# Tuning a nanobody against a tail assembly chaperone

The target is a tail assembly chaperone from Bacillota.

Target sequence: MSYYPIELDKVRNFKYGMKALSLIEKKFKKPIAEIEAMQTGALSMEEYSVIMWAGLQHEDKDLTPDKVMELIDEHSSLMEATKIMWEALNSVFKTGEETGETKEKNK

Starting nanobody, numbered sequentially along the chain: EVQLVESGGGLVQTGGSLRLSCTASGSTFSIRPTGWYRQVPGTQYELVAGITRSGSIKYEDSVKGRFTISRDNAKNTLYLQMNSLKPEDTGMYYCAGISTPFGFLSWGQGTQVTVSS

This is the structural model for those sequences.
Amino acid sequence: MSYYPIELDKVRNFKYGMKALSLIEKKFKKPIAEIEAMQTGALSMEEYSVIMWAGLQHEDKDLTPDKVMELIDEHSSLMEATKIMWEALNSVFKTGEETGETKEKNK
Amino acid sequence: EVQLVESGGGLVQTGGSLRLSCTASGSTFSIRPTGWYRQVPGTQYELVAGITRSGSIKYEDSVKGRFTISRDNAKNTLYLQMNSLKPEDTGMYYCAGISTPFGFLSWGQGTQVTVSS
Repeated sequence: MSYYPIELDKVRNFKYGMKALSLIEKKFKKPIAEIEAMQTGALSMEEYSVIMWAGLQHEDKDLTPDKVMELIDEHSSLMEATKIMWEALNSVFKTGEETGETKEKNK
Repeated sequence: EVQLVESGGGLVQTGGSLRLSCTASGSTFSIRPTGWYRQVPGTQYELVAGITRSGSIKYEDSVKGRFTISRDNAKNTLYLQMNSLKPEDTGMYYCAGISTPFGFLSWGQGTQVTVSS
């Protein structure tokens, strides 16, 4: 897929591979598909911090959710960071989504 | 590009009320406003209230019982009724919404709420 860069203390890249998705599921204690906030975007700042951290951890395993939010506050903005984060997440779900509406069970 | 437009902010005294509105405009894709965030000066953003697709509602603890989120689907408008306002509610209030199914988050430009003592 593509790189999803964000300018922080240095350019860092969001990536939502299997490890990042697993970290998110562990924090929310639910499979990704069952997390309604992910579908609506009505996330708390704590939830955003975890999701952003999970996507950035692949380049720097010493990051924490709190440190990520500090970096965004200092070098970027919540508006910019959420835009890039959602683009990166959408690229992963878009691959599944390519068949999702018609294969979506239901309804 | 679809824009979210907030209105209803202003200056109000402690104990007063305001009603914020957020309307999605210009859309050939439906962006549904789903949540209100605020930034209090000197702090991080916080989710004030959100409404899920299933209709579940969440509120930040300090606003529970004072604020009510609602949505008019026919007008694609999200409301925040704010009662019993306190000086700590002062801040810039932003509406946020997301296109379906896995779209992009959109933010409004914000509306200022100032609660004087």

Every structure and binding effect here is a computer prediction, not a measurement.

## CDR3 and CDR2

Trial 1. After I98K+F104Q, both in CDR3, does the nanobody bind the target more or less avidly?

Result: Far more avidly, the prediction suggests. Binder Ile98 rests against target Thr40. Lys98 keeps that contact, extends to target Gly41 and Trp86, and hydrogen-bonds to the Met38 backbone. Lysine may suit the site because its long carbon chain can lie along the surface while its tip finds a polar partner. Meanwhile, binder Gln104 only grazes target Glu87, where Phe104 made fuller contact. The mutations share the credit, and this variant becomes the reference, the best design so far and the basis for the next trial.

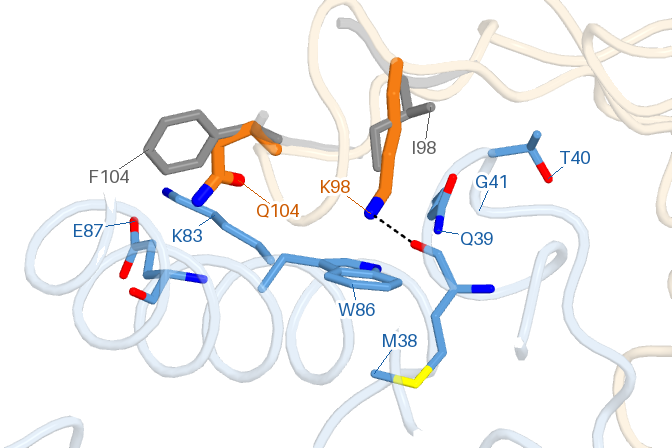
I98K+F104Q near target Met38, Thr40, Trp86 and Glu87, with old side chains in gray, new ones in orange and target residues in blue. In every panel, a dashed line is a polar contact in that particular model; only those that persist from model to model count as bonds in the text.

Trial 2. Would K98F+F102I, again in CDR3, be a step backward for this binder?

Result: Yes, predicted binding worsens. Binder Phe98 still covers target Thr40, Gly41 and Trp86, but cannot hydrogen-bond to Met38. Binder Ile102 gives up phenylalanine's packing against target Ile32, Met38, Gln39 and Phe93. New hydrogen bonds from the CDR3 backbone to target Asn90 apparently do not compensate, and the reference stays.

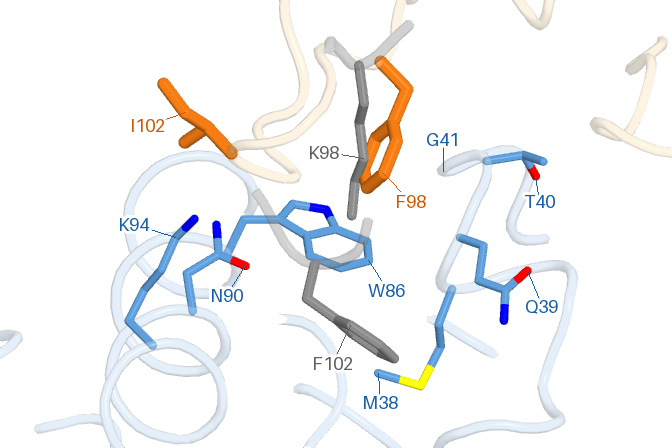
K98F+F102I beside target Met38, Thr40, Trp86 and Asn90.

Trial 3. Does G50W+G103A render the binder less effective at binding the target?

Result: Yes, far less effective in the model. Binder Gly50 in CDR2 lightly touches target Ala42, while Gly103 in CDR3 skims target Trp86 and Asn90. The variant has no reliable placement on the target, so contacts cannot explain the loss.

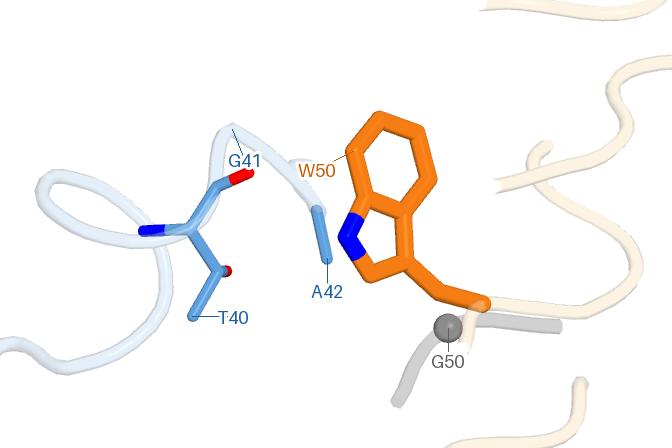
G50W next to target Thr40, Gly41 and Ala42.

## Around the target's central loop and flanking helices

Trial 4. Is T34M+K58R a gain or a loss for binding?

Result: A predicted gain. In CDR1, Met34 stays against target Thr40 but loses threonine's hydrogen bond to its backbone. In CDR2, Arg58 preserves lysine's salt bridge with target Glu47 and hydrogen bond to the Ala42 backbone. Binder Tyr37 also stops packing against target Leu43, so the contacts offer no clear reason for the improvement. Both mutations join the reference.

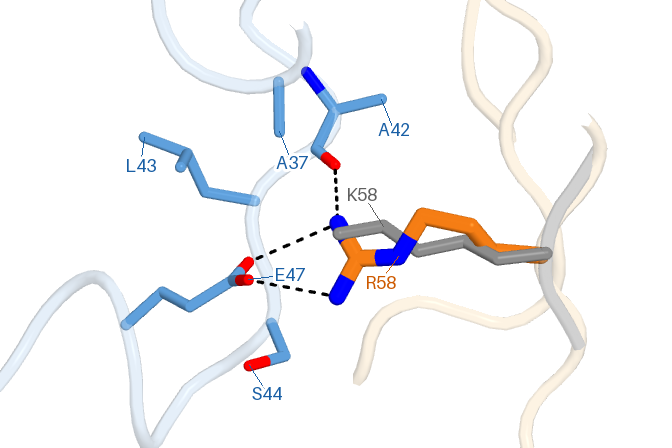
K58R facing target Ala42, Ser44 and Glu47.

Trial 5. With R58A+K98R+G103S, does the nanobody hold the target more or less avidly?

Result: Much less avidly, by prediction. Binder Ala58 loses the links to target Glu47 and Ala42. Binder Arg98 hydrogen-bonds to the backbone of target Met38 and Gln39, and Ser103 remains at the fringe of the contact. The missing salt bridge is a plausible cause, though it is not tested alone.

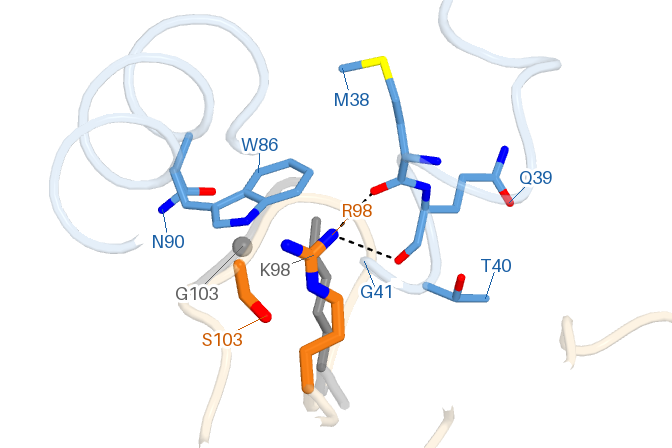
K98R+G103S near target Met38, Gln39, Trp86 and Asn90.

Trial 6. Would G50S+I51L+G103W set this binder back?

Result: Yes, modelled binding worsens sharply. In CDR2, Ser50 and Leu51 make little or no contact. Binder Trp103 gains packing against target Met38, Trp86 and Phe93, but the framework loosens: its Tyr37 loses a hydrogen bond to target Gly41, and its Leu47 leaves target Ala42 and Leu43. New contact in one place may come at the expense of fit in another.

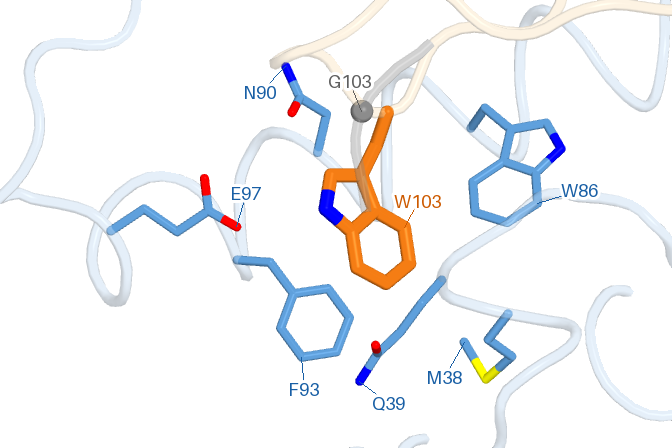
G103W among target Met38, Trp86, Asn90 and Phe93.

Trial 7. Does G50E+G103D make the binder less effective?

Result: Yes, it is predicted to be far less effective. Acidic side chains replace the binder glycines near target Ala42 and Trp86, and no dependable complex emerges. Burying charges without partners is generally costly, but here that explanation is only a guess.

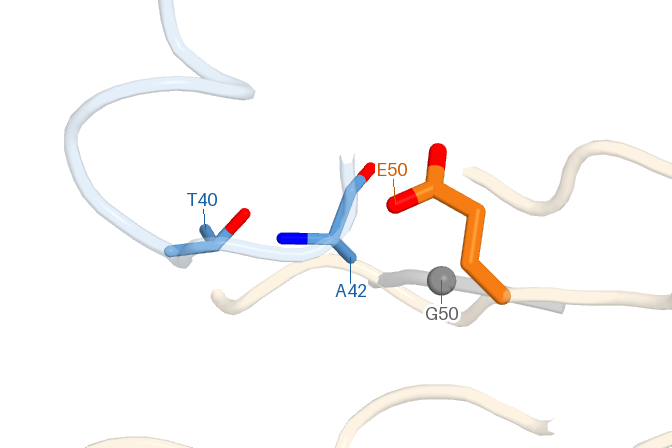
G50E beside target Thr40 and Ala42.

Trial 8. Should S54G+G97S count as a gain or a loss?

Result: A large computed loss. S54G removes the CDR2 hydroxyl that hydrogen-bonds to target Glu36, while G97S adds a CDR3 side chain close to target Thr40. The variant's binding position is uncertain, and either mutation could be responsible.

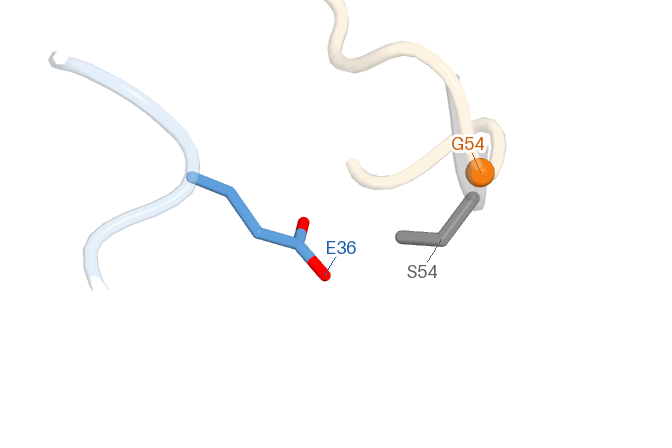
S54G near target Glu36, with the variant laid onto the reference pose.

Trial 9. After S54G+G103P, is binding more or less avid?

Result: Far less avid, the model indicates. Binder Gly54 loses the hydrogen bond to target Glu36. Binder Pro103 settles against target Trp86, but its neighbors Pro101 and Phe102 lose contact with target Gln39 and Ile32, respectively. Proline restricts the backbone, so a reshaped CDR3 may add to the cost of the missing hydroxyl.

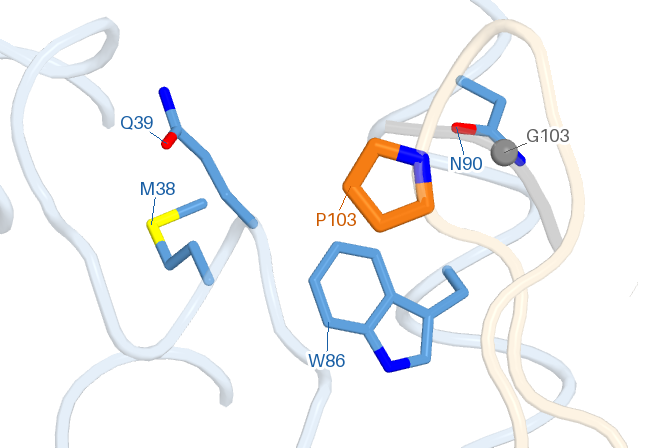
G103P alongside target Met38, Gln39, Trp86 and Asn90.

Trial 10. Would G50S+S54T, both in CDR2, be a step backward?

Result: No, predicted binding more or less stands still, and the reference is kept. Binder Thr54 retains a hydroxyl and its hydrogen bond to target Glu36, while binder Ser50 just brushes target Ala42, as glycine does. This tolerance of Ser50 suggests that the loss in trial 6 owes more to I51L or G103W.

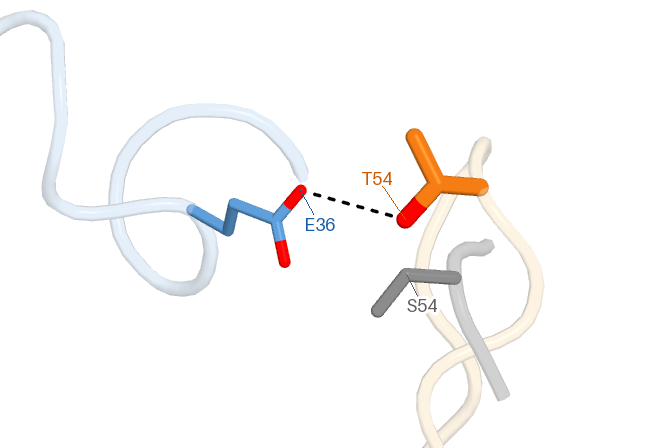
S54T opposite target Glu36.

Trial 11. Does M34Q+R58I leave the binder less effective?

Result: Yes, much less effective, as computed. Glutamine puts a polar amide where binder Met34 meets target Thr40, and isoleucine cannot reproduce binder Arg58's salt bridge to target Glu47. The loss echoes trial 5, although there is no trustworthy structure to confirm a shared cause.

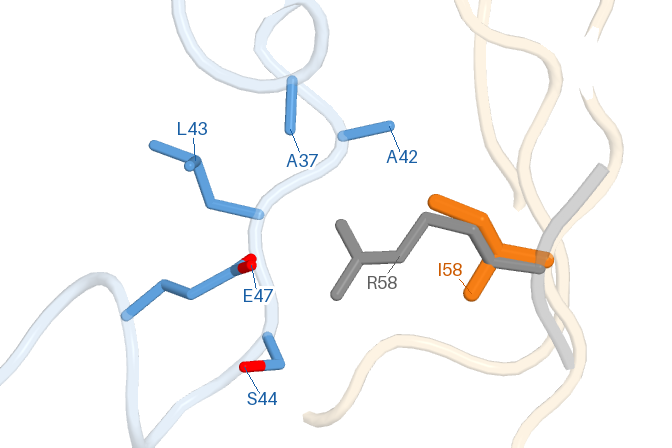
R58I near target Ala42 and Glu47, with the variant superimposed on the reference pose.

Trial 12. Is G35K+I51M+R53E, spanning CDR1 and CDR2, a gain or a loss?

Result: A heavy loss, by prediction. In the reference, binder Gly35 has only glancing contact with target Ala42, as do binder Ile51 and Arg53 with target Thr40. The variant cannot be placed with confidence, leaving the cause open. Light contact evidently does not guarantee freedom to change size and charge.

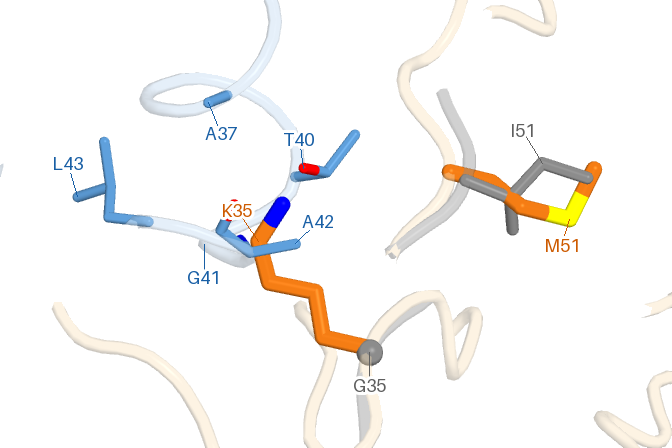
G35K+I51M near target Thr40, Ala42 and Leu43, with the variant laid onto the reference pose.

Trial 13. After R58N+K98V, does the nanobody bind more or less avidly?

Result: Far less avidly, it seems from the model. Binder Arg58 reaches target Glu47 and the Ala42 backbone, and binder Lys98 reaches the target's Met38 backbone. Shorter, uncharged replacements probably cannot maintain these links, though the variant yields no convincing complex to inspect.

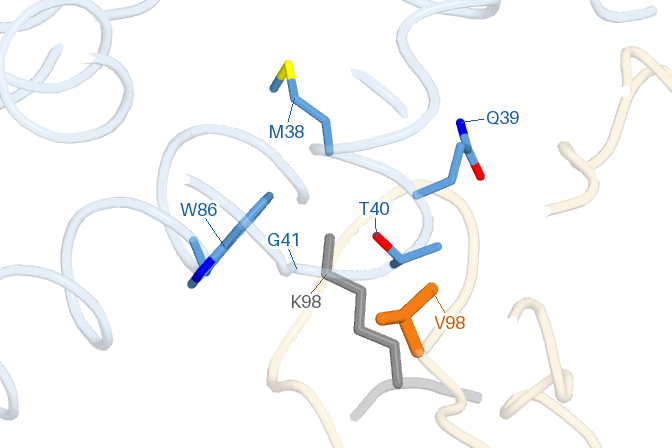
K98V beside target Met38, Thr40, Gly41 and Trp86.

Trial 14. Would G50R+I57T+S99N move this binder backward?

Result: No, it is a predicted step forward. Where glycine hardly meets the target, binder Arg50 lies against target Ala37 and Ala42, hydrogen-bonds to the Ala42 backbone and forms a salt bridge with Glu47. Binder positions 57 and 99 make no lasting contact before or after, so Arg50 is the likeliest contributor, though it is not isolated. Contacts elsewhere rearrange too: binder Gly103 gains a backbone hydrogen bond to target Asn90, while binder Tyr37 and Lys98 lose their bonds to target Gly41 and Met38. All three mutations enter the reference.

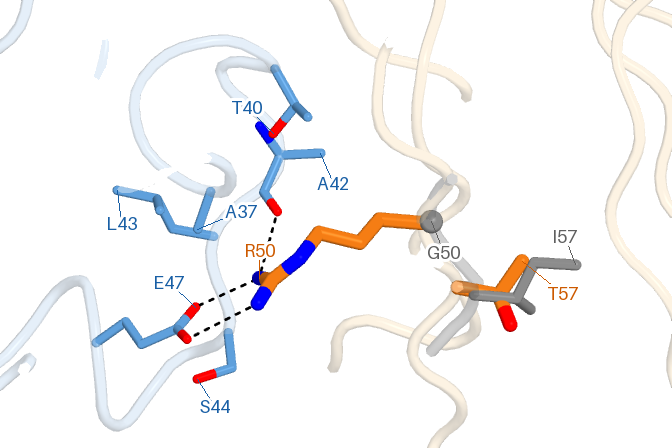
G50R+I57T facing target Ala37, Ala42 and Glu47.

## The base of CDR3 and the start of CDR2

Trial 15. Does T100S+L105P, in CDR3, render the binder less effective?

Result: Yes, expected binding is far weaker. Binder Thr100 has no persistent target contact, but Leu105 nestles against target Gly41, Thr82 and Trp86. Proline would shorten that hydrophobic reach and constrain the backbone. That makes it the stronger suspect, although the variant's placement is unresolved.

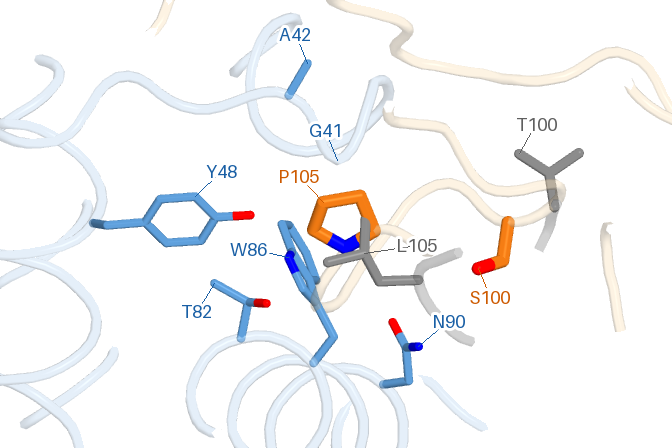
T100S+L105P near target Gly41, Thr82 and Trp86, with the variant overlaid on the reference pose.

Trial 16. Does F29S+L105P amount to a gain or a loss?

Result: A large predicted loss. Position 29 in CDR1 has no stable contact either way. Binder Pro105 trades leucine's contacts for target Thr40, and the nanobody shifts. Binder Leu47 and Tyr94 lose their packing against target Leu43 and Met79, and binder Gln104 loses a hydrogen bond to target Glu87. L105P is common to this loss and the previous one, suggesting that leucine helps seat the binder.

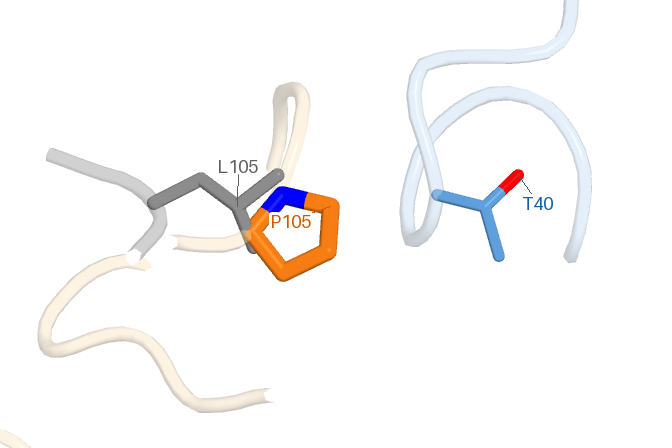
L105P beside target Thr40, with the reference binder laid onto the new pose.

Trial 17. After R50L+L105F, does the binder hold on more or less avidly?

Result: Much less avidly, according to the prediction. Binder Leu50 still touches target Ala42 but offers neither arginine's hydrogen bond nor its salt bridge. Binder Phe105 keeps target Gly41 and Trp86 but loses Thr82. Binder Leu47 also pulls away from target Ala42 and Leu43, and binder Thr52 loses its hydrogen bond to target Glu36. Lost charge pairing and a bulkier ring could both contribute.

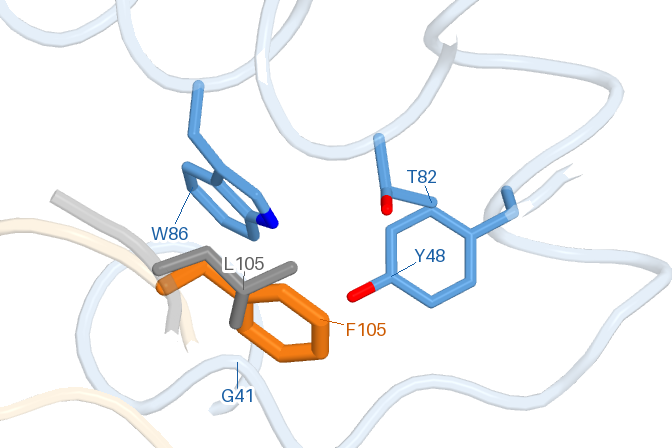
L105F among target Gly41, Tyr48, Thr82 and Trp86.

Trial 18. Would R50M+I51N+G97L be a step backward?

Result: Yes, computed binding worsens greatly. Binder Met50 has no charge to pair with target Glu47, while binder Asn51 and Leu97 change polarity and bulk near target Thr40. Without a credible bound structure, these possible costs cannot be separated.

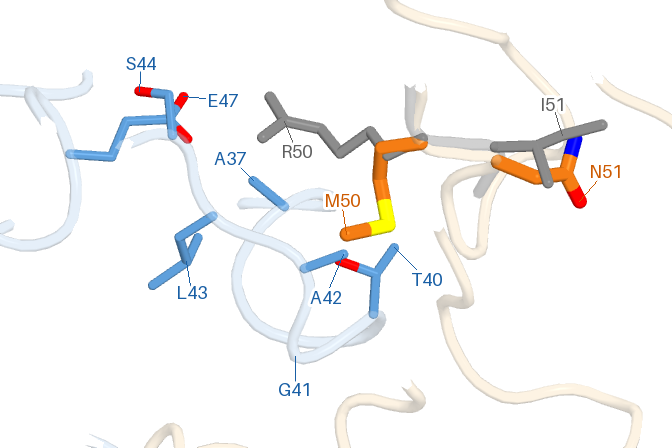
R50M+I51N near target Thr40, Ala42 and Glu47, with the variant placed on the reference pose.

## The whole interface

The best design is the one from trial 14, carrying T34M+G50R+I57T+K58R+I98K+S99N+F104Q. It is predicted to bind far better than the starting nanobody, with moderate confidence in the modelled interface.

Final sequence: EVQLVESGGGLVQTGGSLRLSCTASGSTFSIRPMGWYRQVPGTQYELVARITRSGSTRYEDSVKGRFTISRDNAKNTLYLQMNSLKPEDTGMYYCAGKNTPFGQLSWGQGTQVTVSS

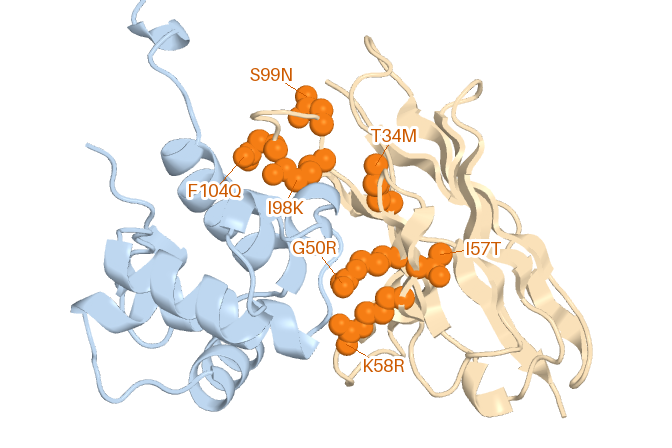
The final complex, with the target in pale blue, the binder in pale orange and side chains that differ from the start as orange spheres.

The predictions favor a binder that surrounds the target's Gly41 to Ser44 loop and supplies partners for the acids nearby. In CDR2, that means long, positive side chains at 50 and 58, best represented here by arginine, to pair with target Glu47. It also means small hydroxyl residues facing target Glu36: threonine at 52, and serine or threonine at 54. In CDR1, Met34 covers target Thr40.

In CDR3, the favored combination has Lys98 lying along target Thr40, Gly41 and Trp86 and, in the final model, hydrogen-bonding to Asn90. Binder Gly103 bonds to that same asparagine through its backbone, and polar Gln104 bonds to target Glu87. The binder's aromatic Phe102 meets target Phe93 and Lys94, while its aliphatic Leu105 fits against target Gly41, Thr82 and Trp86.

The framework supplies a largely hydrophobic surface that these trials do not mutate. Binder Tyr37 and Leu47 hold the target loop, and binder Tyr45, Tyr94 and Trp107 together cover target Leu78 and Met79.

The predictions disfavor variants that remove the positive charge at binder positions 50, 58 or 98, drop the hydroxyl at 54, replace Leu105 with proline or phenylalanine, or add side chains at Gly35, Gly97 or Gly103. Each of those mutations comes with others, so these warnings are inferences, firmest where the loss recurs in different combinations, as it does at 58, 103 and 105.